The target was a lytic transglycosylase domain-containing protein from Sinimarinibacterium sp. CAU 1509, with this sequence: MPVSGCAAMSTRRWVLSRLAGLVLSCWPVLPAHAGAIEDAATAAGVDPLVVRAIVITESRGHPWTVNVNGEPFFLASKADAVNLIRRIHYEPWMVRVVEPGKKPVRYFFRTEADATEATRELPKKSYSIRKIDDRMIDIGLMQINLHYHGDQMRSLDEAFSPSWNLSYGSKFLASLVARHGSVTTAIGYYNASTAARRAQYSAKVLSTYRRLKNRRS

The starting design was a 68-residue minibinder: MKRWVRLPLDMSPSEKLRLLRKLKDRGIDMDITSDGRAYVDGGELRAFRRDDYLYVEVSEEVYDIIKS

Co-folded model of the target and the binder:
């Protein structure tokens, strides 16, 4: 669950570290996207603070975030994020190497045979090999799923842009509110997991929402 | 200063992983894709294929580590 600090993503951590020492708040969303979140949420007819809480929960405010089968990658640029997705499409076999005291490192290969051979000299139990499920890739500030929403995207470049991503995610949330008649229930379905995970997700988002509301009020 | 390093195209997956991990142990996130693209710390590097080699433009530091 926590970000593993992926080797390919070392520069993406600079955003978090640059904010840690200077602000009362540790929320990286505040400097970059406040107006864009407000615009997208208002246009969709949903509470901007709820949208911001989802953005914090989904991407920590990092617009170049790619979640790959539950593992987040925080890329330094849009181009890097797009390249990762294209890379995974072409090289879907992931070798994940874990060494004691170090963050996991992930390497991609085109075939299972290549991934297997790549680990030949690694200590047993220091790695895992799996094929990436391309139905479980989420992108951008609001973590829009590529498989289920890809036909609504003109390009990956557009889909990562804060304006499109926030607009689409806000409209998706609005549709869930309309369908379920409750913001709390809708937030849970935004994650699209089991009933237990929907409840956990909703509680996390609403906890963040309450914190944001207290600061603004 | 940038330098060109020559890498065999027939480098096995295990040889590639050993190279990438050597760089990672020195704090450098390098990656080389199967289609001949190369990256350091997320930034794409200039690279081209000629004959049986991939040529990659890298920093002096990366070059020294690769050659060590």

The binder's first helix lay across a hydrophobic patch formed by the target's Val105, Tyr107, Phe109, Ala118 and Leu122, bordered by Glu99, Lys102, Glu117 and Glu121. Its second strand and the following loop met the target's Arg87, Tyr90 and Glu91.

All structures and binding outcomes here were computed, not measured. Each design was made by mutating the best binder so far, called the working design, and was compared with it.

## Design 1: positions 12 and 33

Serine 12 to threonine changed a loop residue that grazed the target's Glu117. Threonine 33 to serine changed a second-strand residue resting against the target's Arg87.

Predicted binding went up, and both mutations entered the working design. The new residues kept the same partners, so the contacts did not explain the gain, and neither mutation could be credited alone.

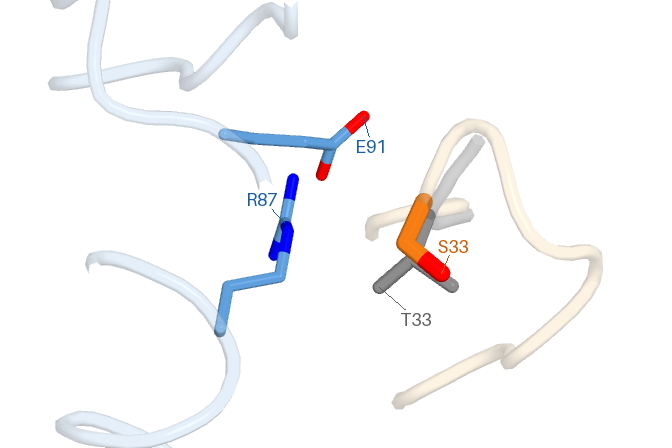
Threonine 33 to serine, with the old side chain in gray, the new one in orange, and the target's Arg87 and Glu91 in blue. Only one of the repeated predictions is pictured each time, with dashes for its possible hydrogen bonds; the discussion ignores those that don't recur across predictions.

## Design 2: positions 21 and 33

Arginine 21 to aspartate replaced a first-helix residue that formed a salt bridge with the target's Glu99 and lay against Tyr107 and Leu122. Serine 33 to glutamate came with it, beside the target's Arg87.

The pair was a large predicted regression, and no reliable binding arrangement emerged. Aspartate probably suited neither the acidic Glu99 nor the hydrophobic patch, although the longer side chain at 33 may also have interfered.

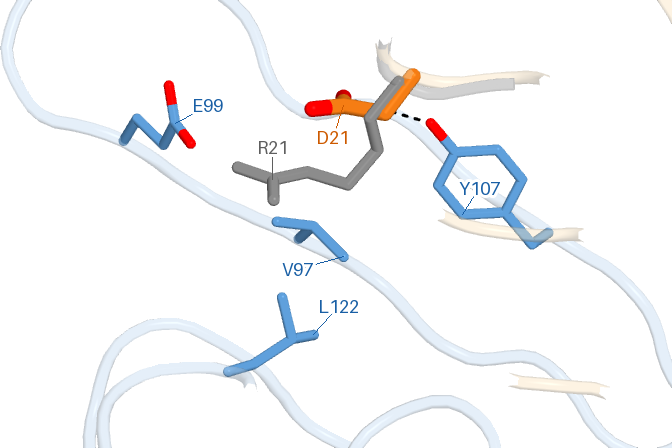
Arginine 21 to aspartate, with the target's Val97, Glu99, Tyr107 and Leu122.

## Design 3: positions 14 and 25

Both mutations fell in the first helix. Serine 14 to isoleucine replaced a residue that hydrogen-bonded to the target's Glu117 and Arg120 and touched Ala118. Aspartate 25 to threonine removed a charge paired with the target's Lys102 but close to Glu99.

In this variant, the modelled interaction was greatly weakened, and the binder could not be placed with confidence. Isoleucine may have crowded a tight spot, and both new residues branch at the beta carbon, which helices tend to disfavor.

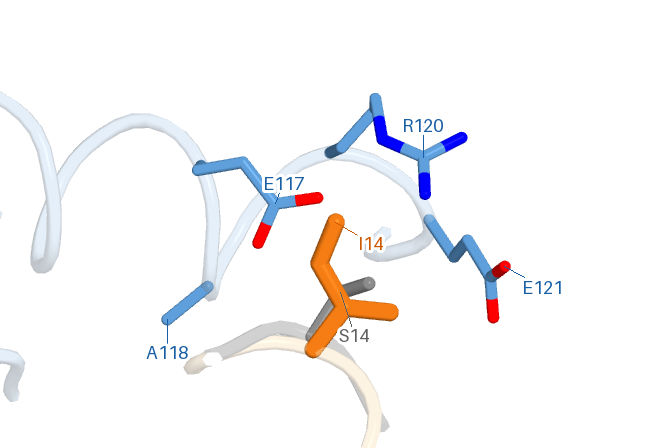
Serine 14 to isoleucine, laid onto the earlier pose, with the target's Glu117, Ala118, Arg120 and Glu121.

## Design 4: positions 21, 35 and 44

Arginine 21 to leucine gave up the salt bridge to the target's Glu99. In the loops, aspartate 35 to asparagine changed a residue against the target's Tyr90, and glutamate 44 to leucine changed one that brushed Asn83.

The predicted affinity exceeded that of the working design, and all three were carried forward. Leu21 touched the target's Val97 as well as Tyr107 and Leu122, Asn35 stayed against Tyr90, and Leu44 skimmed Asp80 and Asn83. The binder's Leu17 traded Leu122 for Thr119, its Tyr39 reached Arg87, and its Ser14 lost its side-chain hydrogen bonds. Better hydrophobic packing plausibly outweighed the lost polar contacts, though no mutation was tested alone.

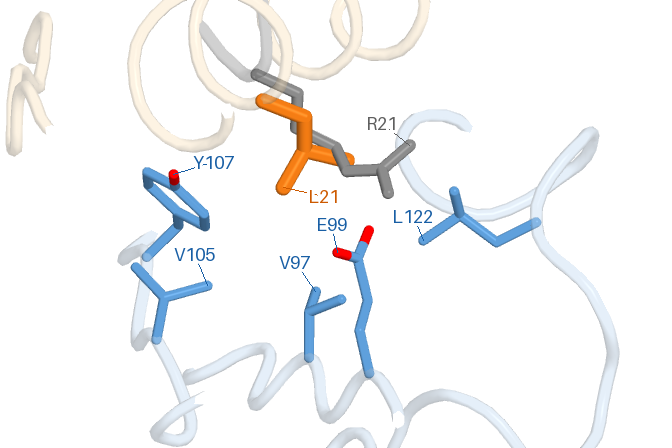
Arginine 21 to leucine, with the target's Val97, Glu99, Val105, Tyr107 and Leu122.

## Design 5: positions 20 and 28

Leucine 20 to asparagine altered a first-helix residue lying on the target's Tyr107. Isoleucine 28 to glutamine altered a loop residue with no consistent target contact.

Predicted binding fell sharply, and the pair was dropped. Asn20 still touched Tyr107 and Gln28 stayed clear of the target, while the binder's Leu17 regained Leu122 and its Lys16 lost a contact with Phe109. An amide probably covered the aromatic ring less well than leucine, or losing Ile28 may have loosened the binder's fold.

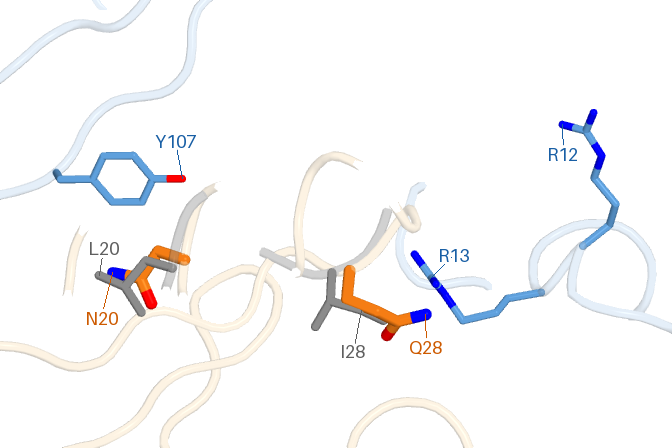
Leucine 20 to asparagine and isoleucine 28 to glutamine, with the target's Arg12, Arg13 and Tyr107.

## Design 6: positions 34 and 39

Serine 34 to valine changed a loop residue that hydrogen-bonded to the target's Glu91 through both backbone and side chain. Tyrosine 39 to histidine changed a third-strand residue leaning on the target's Arg87.

This was a major predicted step back from the working design. Val34 still touched Glu91 but kept only the backbone bond, and His39 left Arg87 and just reached Asn83. The binder's Lys16 lost Phe109 and neared the like-charged Arg87, while its Asn35 lost Tyr90. Both the hydroxyl and the larger ring may have helped anchor this side.

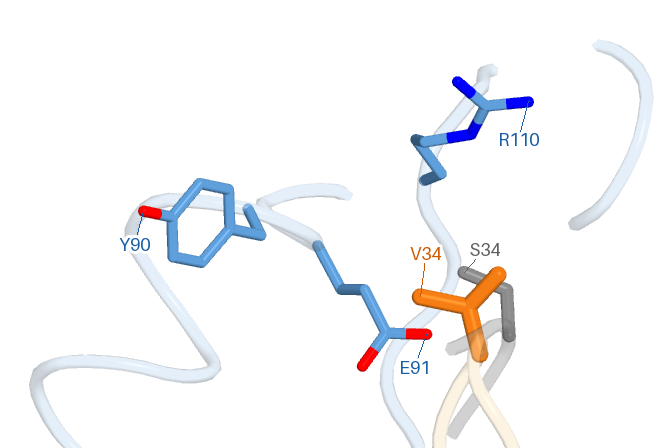
Serine 34 to valine, with the target's Tyr90, Glu91 and Arg110.

## Design 7: positions 35 and 41

Asparagine 35 to isoleucine replaced the loop residue against the target's Tyr90. Aspartate 41 to histidine replaced another that lightly touched the target's Leu75.

The computed interaction was much weaker. The binder shifted, and neither new residue held a target contact. Its Leu20 and Leu21 reached Val105 and its Ser33 hydrogen-bonded to Arg87, but Lys16 lost Phe109 and Leu17 lost Tyr107 and Thr119. Aspartate and asparagine often support tight turns, so the loops may have changed shape.

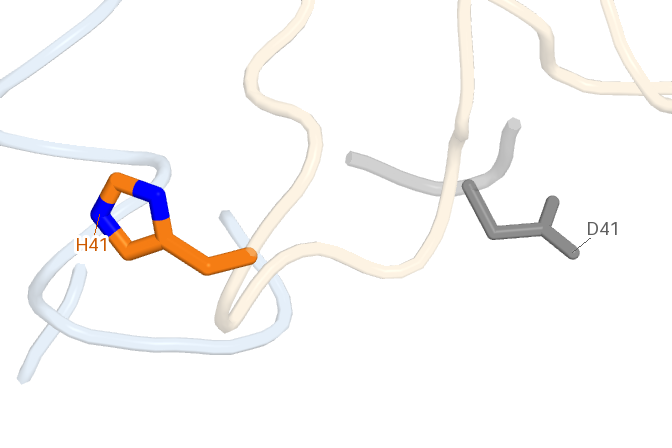
Aspartate 41 to histidine, with the old binder laid onto the new pose and no target residue near enough to draw.

## Design 8: positions 16 and 21

In the first helix, lysine 16 to phenylalanine changed the residue against the target's Phe109. Leucine 21 to methionine changed the one against the target's Val97, Tyr107 and Leu122.

The predicted affinity trailed far behind the working design's, with no trustworthy placement. Methionine is a fairly conservative substitute, so the likelier cause was a rigid ring where a flexible lysine had fitted.

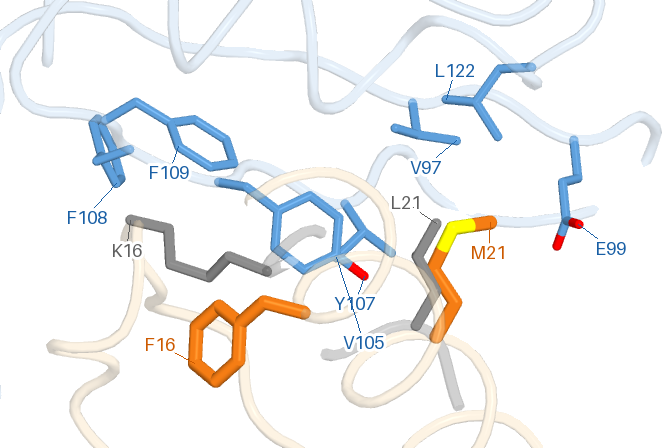
Lysine 16 to phenylalanine and leucine 21 to methionine, with target residues including Val97, Tyr107, Phe109 and Leu122.

## Design 9: positions 16 and 42

Lysine 16 to tyrosine again changed the neighbor of the target's Phe109. Glycine 42 to glutamate added a side chain where a loop passed the target's Leu75 and Asp80.

Predicted binding dropped steeply, and the binder's position was uncertain. The ring may again have fitted poorly, but glutamate could also have strained the loop or repelled Asp80.

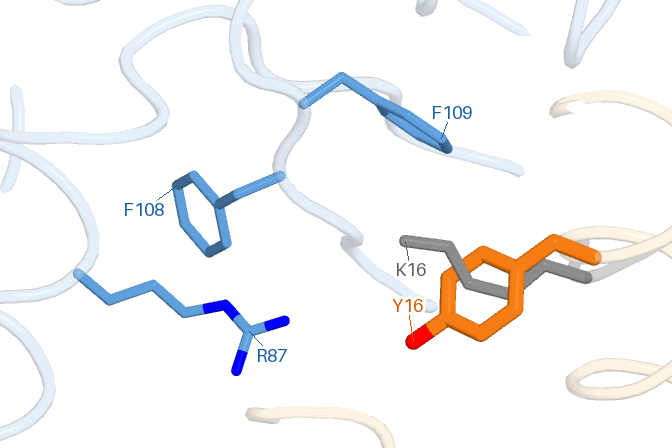
Lysine 16 to tyrosine, with the target's Arg87, Phe108 and Phe109.

## Design 10: positions 21 and 25

Leucine 21 to isoleucine moved the branch point of the side chain touching the target's Val97, Tyr107 and Leu122. Aspartate 25 to serine removed a charge near the target's Glu99.

The prediction was a severe regression. Ile21 retained only Tyr107, and Ser25 had no lasting contact. The binder's Ser14 also lost its backbone bond to Glu117, and its Leu17 lost Thr119. Isoleucine's shape probably covered the patch less well, and any relief from charge repulsion did not compensate.

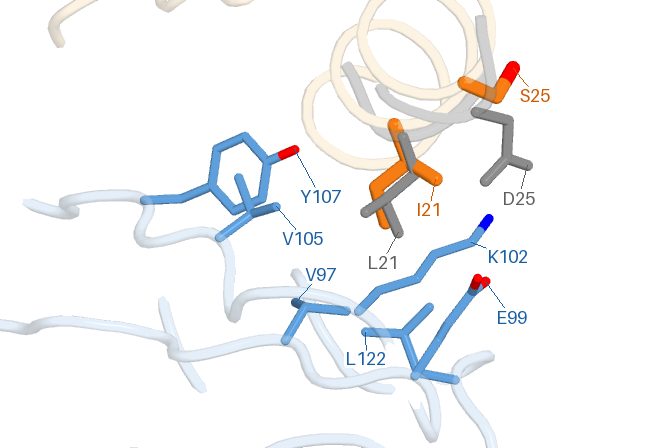
Leucine 21 to isoleucine and aspartate 25 to serine, with target residues including Val97, Glu99, Lys102, Tyr107 and Leu122.

## Design 11: positions 16 and 27

Lysine 16 to leucine put a shorter, uncharged side chain by the target's Phe109. Glycine 27 to phenylalanine changed a loop residue with no regular target contact.

The modelled interaction was weakened greatly, leaving no dependable arrangement. Lysine's slender chain or its charge may have mattered, but losing glycine's flexibility just after the helix could also have been responsible.

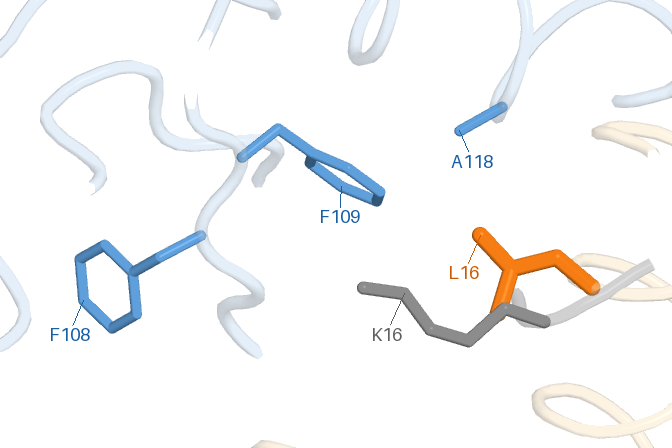
Lysine 16 to leucine, laid onto the earlier pose, with the target's Phe108, Phe109 and Ala118.

## Design 12: positions 20, 39 and 61

Leucine 20 to phenylalanine enlarged the residue on the target's Tyr107, and tyrosine 39 to histidine shrank the one on Arg87. Glutamate 61 to leucine lay in the second helix, without steady target contact.

The expected affinity fell far short of the working design's, and the binder moved. Phe20 kept Tyr107 and, with Leu21, reached Val105. His39 settled against Asn83, while Leu61 remained uninvolved. The binder's Ser14, Lys16 and Leu17 lost packing against Glu117, Phe109 and Thr119, respectively. The larger ring may have displaced the helix, though His39 had accompanied a loss before.

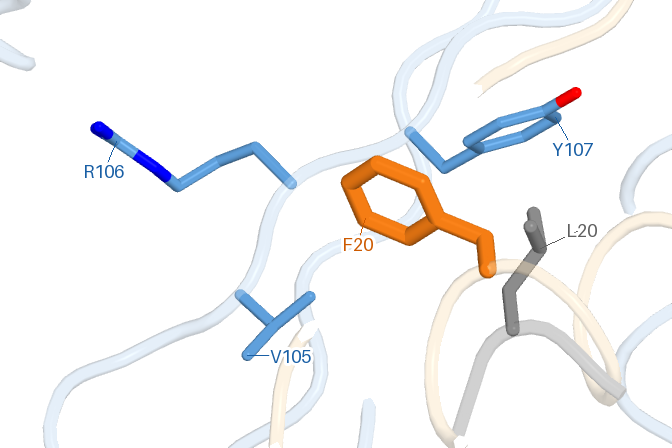
Leucine 20 to phenylalanine, with the target's Val105, Arg106 and Tyr107.

## Design 13: positions 21 and 41

Leucine 21 to phenylalanine put a ring against the target's Val97, Tyr107 and Leu122. Aspartate 41 to serine changed the loop residue grazing the target's Leu75.

Predicted binding stayed about level, so the working design was retained. Both new residues kept their predecessors' partners. The binder's Ser14 regained a hydrogen bond to Glu117, its Lys24 paired with Glu99 while nearing the like-charged Lys102, and its Leu17 lost Thr119. Position 21 apparently had room for a ring that covered the same patch.

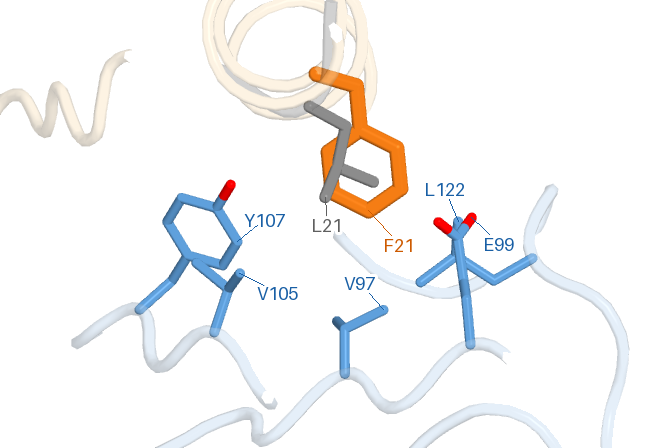
Leucine 21 to phenylalanine, with the target's Val97, Glu99, Val105, Tyr107 and Leu122.

## Design 14: position 43

Glycine 43 to arginine was a single mutation, in a loop that just reached the target's Asp80.

It was a predicted improvement and joined the working design. Arg43 still only brushed Asp80, with no salt bridge. Longer-range charge attraction was possible, but the contacts left the gain unexplained.

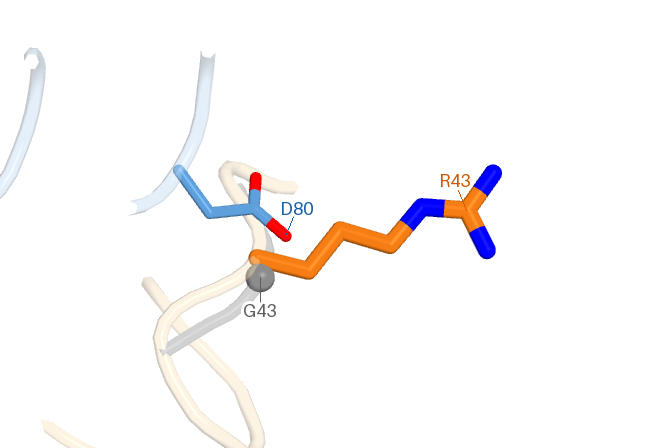
Glycine 43 to arginine, with the target's Asp80.

## Design 15: positions 17, 29 and 33

Leucine 17 to phenylalanine enlarged a first-helix residue nestled among the target's Tyr107, Ala118 and Thr119. Aspartate 29 to glutamine changed a loop residue without consistent target contact, and serine 33 to leucine added bulk beside the target's Arg87.

The predicted interaction was much weakened, and no convincing complex emerged, so these were discarded. Crowding at 17 or 33 was a plausible cause.

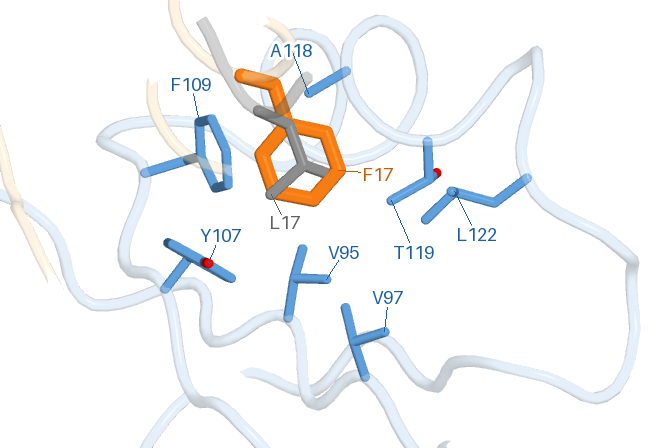
Leucine 17 to phenylalanine, with target residues including Tyr107, Phe109, Ala118, Thr119 and Leu122.

## What the predictions favored

Design 14 was the best overall, carrying Thr12, Leu21, Ser33, Asn35, Arg43 and Leu44. It had a confidently modelled interface and far better predicted binding than the start: MKRWVRLPLDMTPSEKLRLLLKLKDRGIDMDISSNGRAYVDGRLLRAFRRDDYLYVEVSEEVYDIIKS

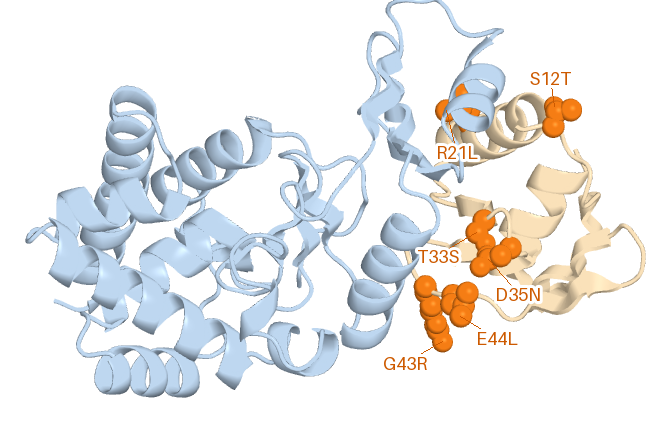
The final complex, with the target in pale blue, the binder in pale orange, and side chains differing from the start as orange spheres.

The predictions favored a helix presenting leucines at 17, 20 and 21 to the target's patch around Tyr107, with phenylalanine tolerated at 21. The binder's Pro13 and small Ser14 sat against Glu117 and Ala118, and its Lys16 against Phe109. Salt bridges joined the binder's Arg18, Asp25 and Asp31 to the target's Glu121, Lys102 and Arg87, respectively.

On the other side, they favored a small Ser33 and an aromatic Tyr39 against the target's Arg87, the hydroxyl of Ser34 for Glu91, a polar Asn35 by Tyr90, and Arg43 near Asp80.

The changes to avoid were hydrophobic replacements for Lys16, extra bulk at 14, 17, 20 or 33, a polar residue at 20, aspartate or isoleucine at 21, and loss of Asp25, Ser34 or Tyr39. Each came with other mutations, so these cautions remained inferences from predicted combinations.